# A nanobody against a DUF6318 family protein from Actinotalea sp. K2

Target sequence: MRAGGFVVIRGACRATGAAVAVAVLLAGCAQEPRPQPTFATLDPLPTPSPTPTVEPVTKPERPAEMDRTDEVGAAAAAEYFMSLYPYVLQTGDLTEWDAMTAATCGFCTSTRDRAARIQQSGGSYTGGAFELSEPIVHPLDDLVGGYPVDLVVRQFPSSETDGSGNLVATSEDSTSLAQVDMLHYDGTGWHVLAVALADSSED

Starting nanobody, numbered sequentially along the chain: EVQLVESGGGLVQPGGSLRLSCVGSGRTSSILYRGWYRQAPGQEPEFLARIGYFGYTDYADSVKGRFTISRDLAKSTVYLQMDYLKPEDTAVYYCNARIVRGLIDAWGQGTQVTVSS

All structures and binding outcomes here came from computation, and none was measured.

## CDR1 and CDR2 along the target's strands

The first step was R50D, and per the model, binding fell below that of the starting design. The binder's Arg50, in CDR2, had only grazed the target's Ile136, and with aspartate there the complex had no reliable pose. So faint a contact explained little, though a short acid may have been a poor neighbour for a hydrophobic side chain. Arg50 stayed.

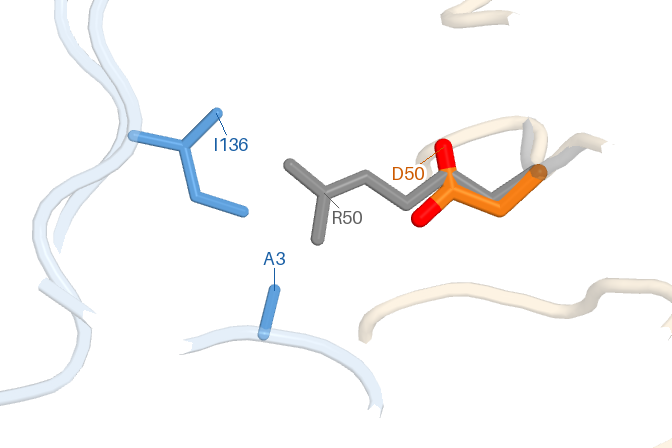
R50D beside the target's Ala3 and Ile136, with the old side chain in gray, the new one in orange and target residues in blue. These views use one predicted model apiece and draw its polar contacts as dashes; a bond that most other predictions lack is treated as absent in the text.

The next swap, S29N, roughly matched the current lead, still the starting design, in predicted binding. The binder's Ser29, in CDR1, had no lasting contact with the target. Asparagine brushed the target's loop residues Asp199 and Ser201 as the pose shifted, but this apparently added little, and the swap was not kept.

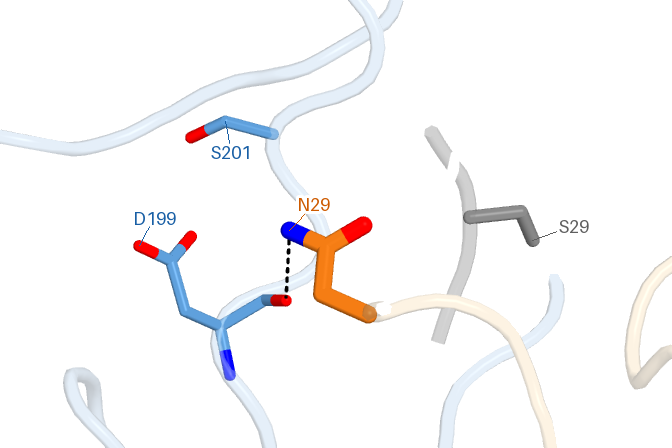
S29N near the target's Asp199 and Ser201.

After F54Y, the modelled interface was plausibly less stable than the current lead's. The binder's Phe54, in CDR2, had rested against the target's Leu177, Ala178, Gln179 and Ala196, a largely nonpolar patch of strand. The tyrosine variant could not be placed with confidence. Its hydroxyl may have lacked room or a hydrogen-bond partner, and phenylalanine was retained.

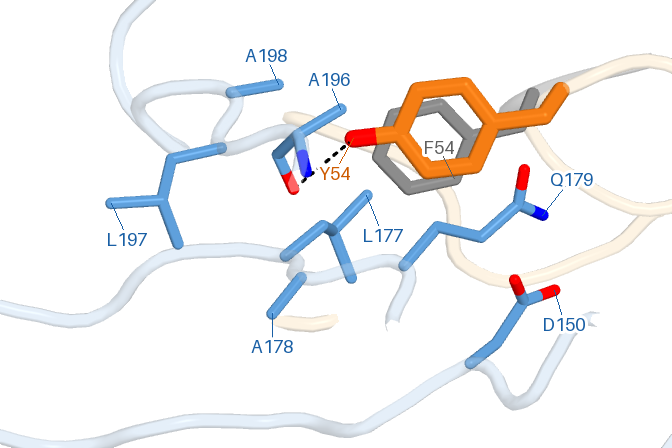
F54Y among the target's Leu177, Ala178, Gln179 and Ala196.

With I31E, the prediction made the binder superior to the current lead. This CDR1 position only skimmed the target's Leu177, whether it held isoleucine or glutamate, so direct contacts did not explain the gain. The pose shifted, and a charged side chain may have suited a largely exposed spot or changed how the loop sat. The variant became the current lead.

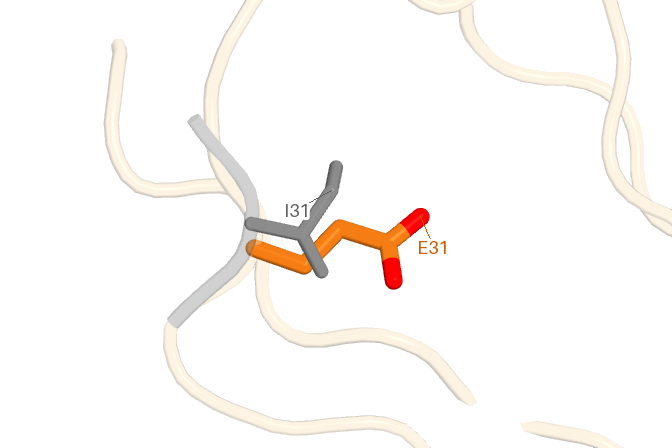
I31E, with no target residue near enough to be drawn.

## The aromatic residues of CDR2

Y53W moved modelled binding neither clearly up nor down from the current lead. Tryptophan lay against the target's Leu177 and Ala198, just as the binder's Tyr53 had, and the binder's Ser30 gained a hydrogen bond to the backbone of the target's Asp199. A larger aromatic ring seemed able to do the same job without improving on it, so Tyr53 stayed.

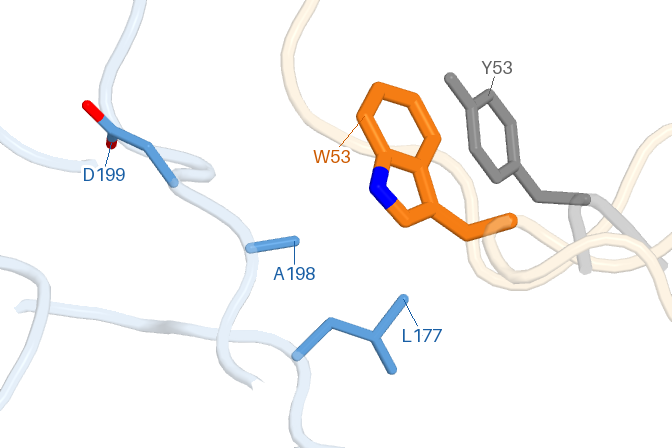
Y53W beside the target's Leu177, Ala198 and Asp199.

Y53H, at the same position, underperformed the current lead by a wide predicted margin. Where tyrosine had covered the target's Leu177 and Ala198, histidine left no dependable pose. Since tryptophan had been tolerated, the likely shortcoming was that histidine's smaller, more polar ring made a poor cover for these nonpolar side chains. The swap was dropped.

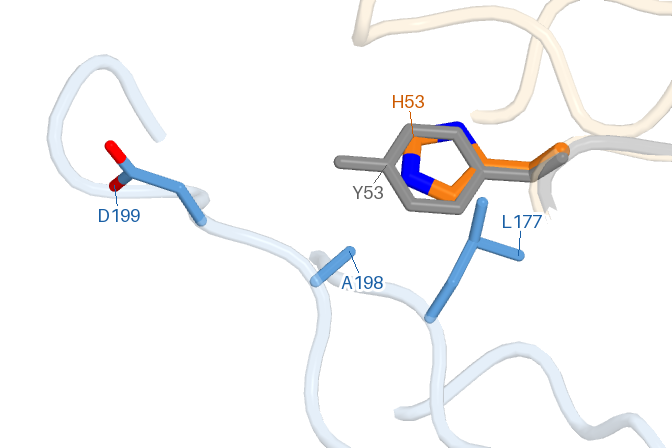
Y53H overlaid near the target's Leu177, Ala198 and Asp199.

Y56S gave a computed interface that was plausibly more stable than the current lead's. The binder's Tyr56 had leaned on the target's His138 and Pro148 and hydrogen-bonded to Asp141. Serine kept the His138 contact and bonded to the target's Gln179 instead. Elsewhere, the binder's Arg50 now packed against the target's Ile136, and the binder's Asp58 formed a hydrogen bond with His138. Removing the bulky ring may have let CDR2 settle closer to the strands. This design, carrying I31E+Y56S, became the current lead.

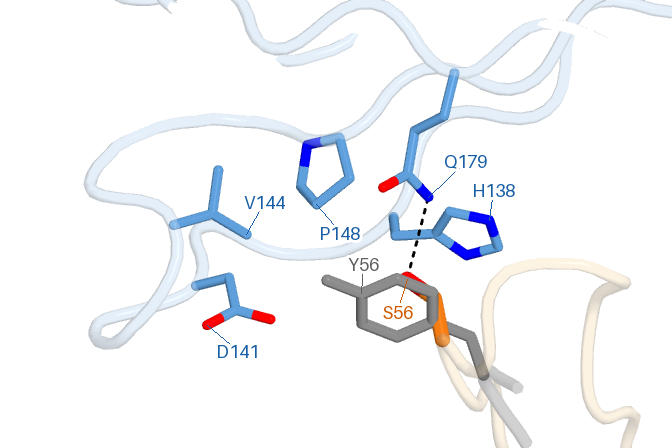
Y56S among the target's His138, Asp141, Pro148 and Gln179.

F54Y was then tried on this new background, where it was predicted to make the binder far inferior to the current lead. The binder's Phe54 by now reached the target's Leu197 and Ala198 as well as Leu177, Ala178, Gln179 and Ala196. Tyrosine again produced no trustworthy pose. The repeat suggested a close-fitting site with little tolerance for a polar tip on the ring, and Phe54 stayed.

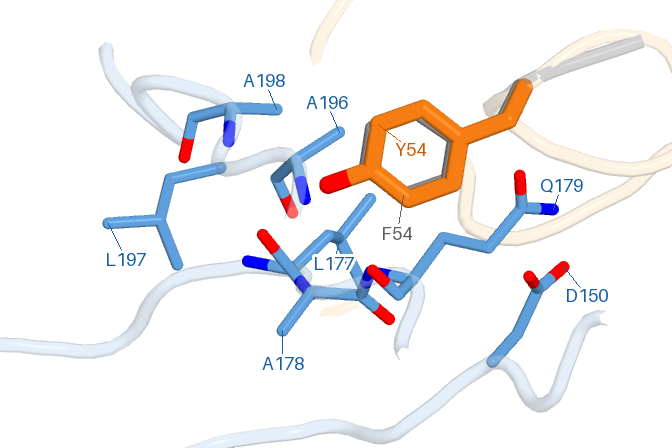
F54Y overlaid on the target's Leu177 to Gln179 and Ala196 to Ala198.

## Polar contacts and packing in CDR3 and CDR2

R98A sent computed binding sharply downward from the current lead. The binder's Arg98, in CDR3, had formed a salt bridge with Glu134, in a loop of the target. Alanine, short and uncharged, held no steady contact, and the binder adopted a different pose. The charge pair had probably helped fix the nanobody's orientation, and arginine was kept.

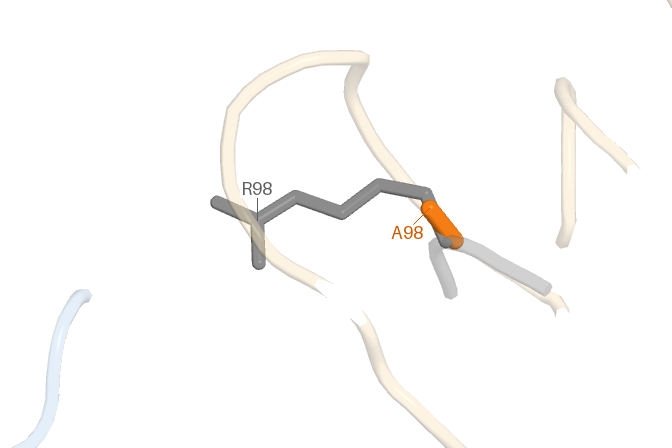
R98A, with no target residue within drawing range.

F54G fell far short of the current lead in the model. Glycine removed the ring that had spanned the target's Leu177 to Gln179 and Ala196 to Ala198, and no convincing pose remained. It probably left that patch uncovered and may also have loosened CDR2. Together with the tyrosine results, this pointed to a need for bulk that was entirely nonpolar, so Phe54 remained.

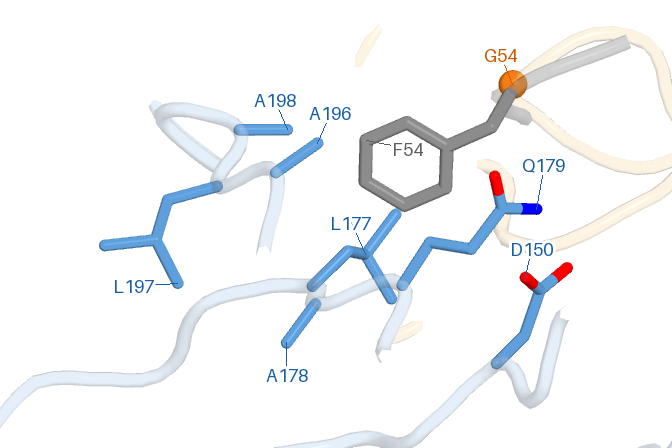
F54G overlaid on the target's Leu177 to Gln179 and Ala196 to Ala198.

With Y53L, the predicted interface was much less stable than the current lead's. The binder's Tyr53 had lain on the target's Leu177 and Ala198, whereas the leucine variant had no well-supported pose. Hydrophobicity alone was apparently insufficient. Tyrosine and tryptophan both offered a broad, flat face that neither leucine nor histidine could match, which may explain the pattern. The swap was discarded.

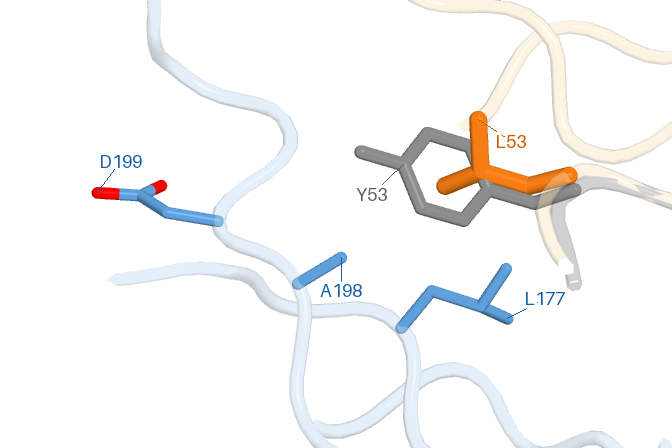
Y53L next to the target's Leu177, Ala198 and Asp199.

D58Q left the binder far inferior to the current lead in expected binding. The binder's Asp58, in CDR2, had hydrogen-bonded to the target's His138, and with glutamine the complex could not be confidently modelled. Glutamine can also form hydrogen bonds, but it is longer and neutral, so either aspartate's reach or its charge may have mattered. Asp58 was retained.

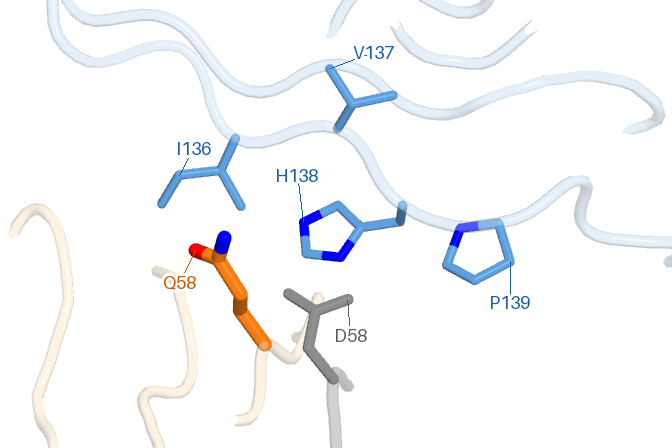
D58Q near the target's Ile136, Val137, His138 and Pro139.

Per the model, S56L lowered binding steeply relative to the current lead. Leucine touched the target's His138 and Pro148, much as the original tyrosine had, but gave up serine's hydrogen bond to Gln179. The pose shifted, and the binder's Phe54 lost contact with the target's Leu197. Serine had now outranked both larger residues, suggesting that a small polar side chain here let its neighbours seat properly. Ser56 stayed.

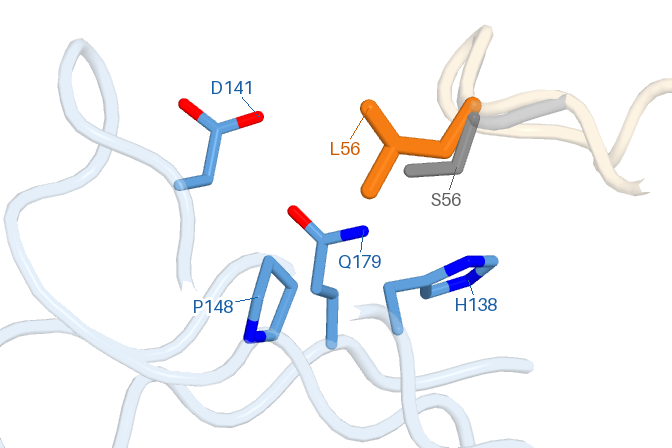
S56L among the target's His138, Asp141, Pro148 and Gln179.

## The CDR1 loop

L32F heavily underperformed the current lead in predicted binding. The binder's Leu32 had nestled among the target's Glu134, Ile136, Val152 and Leu177. Phenylalanine kept those contacts and also reached Asp150 and Leu151, so lost contacts did not account for the result. The larger, rigid ring may have crowded a site that leucine already filled, or shielded the charge of Asp150 from water. Leucine was kept.

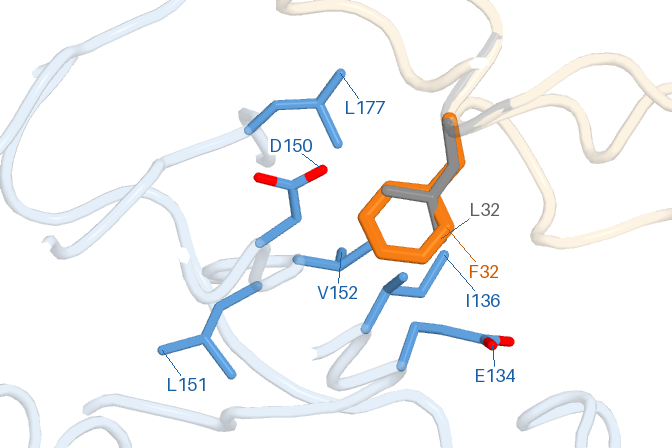
L32F among the target's Glu134, Ile136, Asp150, Leu151, Val152 and Leu177.

Y33L yielded a modelled interface far less stable than that of the current lead. The binder's Tyr33 had packed against the target's Ile136, and the leucine variant had no reliable placement. Although leucine is a reasonable chemical partner for isoleucine, it may have lacked the ring's reach or its support for the surrounding binder loops. The swap was not carried forward.

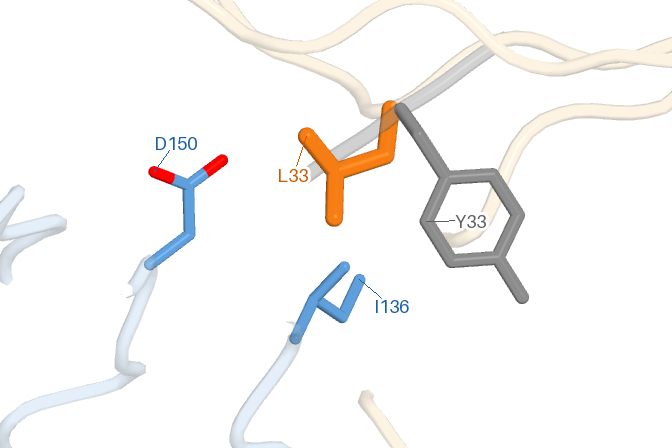
Y33L overlaid near the target's Ile136 and Asp150.

S30K was predicted to make the binder superior to the current lead. The binder's Ser30 had made only glancing contact with the target's Leu177. Lysine lay against the target's Ala198 and hydrogen-bonded to the backbone of Asp199, while its own backbone bonded to Asp203. Its length probably brought this target loop within reach, and its positive charge may have suited the acidic surroundings, although no salt bridge appeared. The swap joined I31E+Y56S in the current lead.

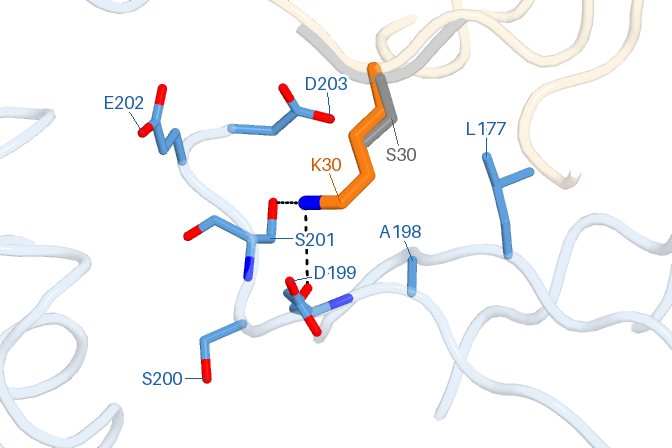
S30K beside the target's Leu177 and the stretch from Ala198 to Asp203.

## Contacts with the target's His138 and Leu177

After D58T, computed binding dropped far below that of the current lead. The binder's Asp58 had both hydrogen-bonded to and packed against the target's His138, and threonine kept only the hydrogen bond. As the pose shifted, the binder's Ser56 picked up the target's Pro148, while the binder's Val100 lost the target's Thr175. With both neutral replacements faring badly, the carboxylate's charge or shape seemed to matter beyond a simple hydrogen bond. Asp58 stayed.

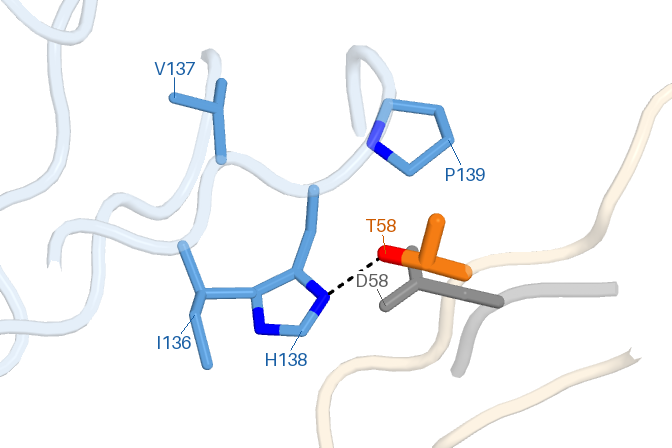
D58T near the target's Ile136, Val137, His138 and Pro139.

V100D ranked far behind the current lead in modelled binding. The binder's Val100, in CDR3, had sat against the target's Thr175 and Leu177, and aspartate retained only Leu177. Placing a charge against leucine probably cost hydration without supplying a partner, and the target's nearby Asp203 may have repelled it. Valine was kept.

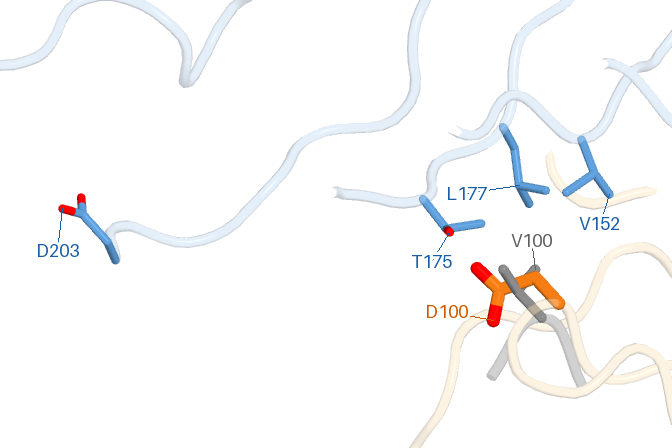
V100D near the target's Val152, Thr175, Leu177 and Asp203.

## The interface as a whole

The best design carried S30K+I31E+Y56S. It was predicted to bind far better than the starting nanobody, and its interface was modelled with confidence.

Final sequence: EVQLVESGGGLVQPGGSLRLSCVGSGRTSKELYRGWYRQAPGQEPEFLARIGYFGSTDYADSVKGRFTISRDLAKSTVYLQMDYLKPEDTAVYYCNARIVRGLIDAWGQGTQVTVSS

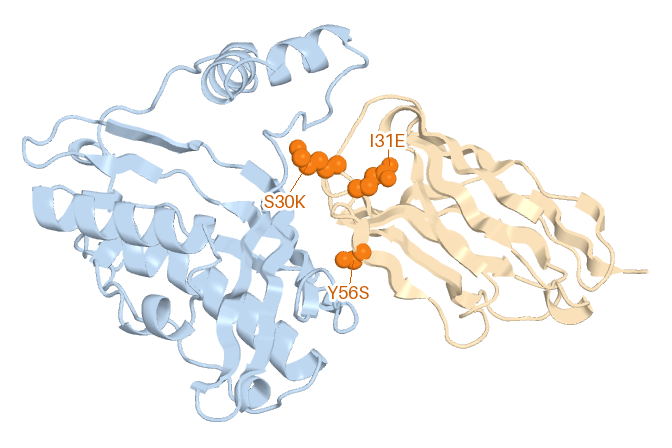
The whole final complex, with the target in pale blue, the binder in pale orange and the side chains changed by S30K+I31E+Y56S as orange spheres.

The predictions favored a binder that covered the target's nonpolar strand surface, around Ile136, Val152, Leu177 and Ala196, with closely fitted side chains. On the binder, that meant phenylalanine at 54, a large aromatic at 53 (tyrosine or tryptophan), leucine at 32, tyrosine at 33 and nonpolar valine at 100. The binder's Arg50 and Leu103 added packing against the target's Ile136 and Val152 respectively, though Leu103 was never varied.

Around that surface, the model favored specific polar partners: the binder's Arg98 for the target's Glu134, Asp58 for His138, a small Ser56 for Gln179, and a long, basic Lys30 for the acidic loop from Asp199 to Asp203. The binder's Arg101, also untested, bonded to the backbone of that loop. Glutamate was preferred to isoleucine at binder position 31, for reasons the contacts did not reveal.

The predictions disfavored adding a hydroxyl or removing the ring at binder position 54, smaller side chains at 33 and 53, and extra bulk at 32 and 56. They also went against acids at 50 and 100 and against losing the charges at 58 and 98. Touching more of the target did not by itself improve predicted binding, and fit and matching chemistry appeared to matter more.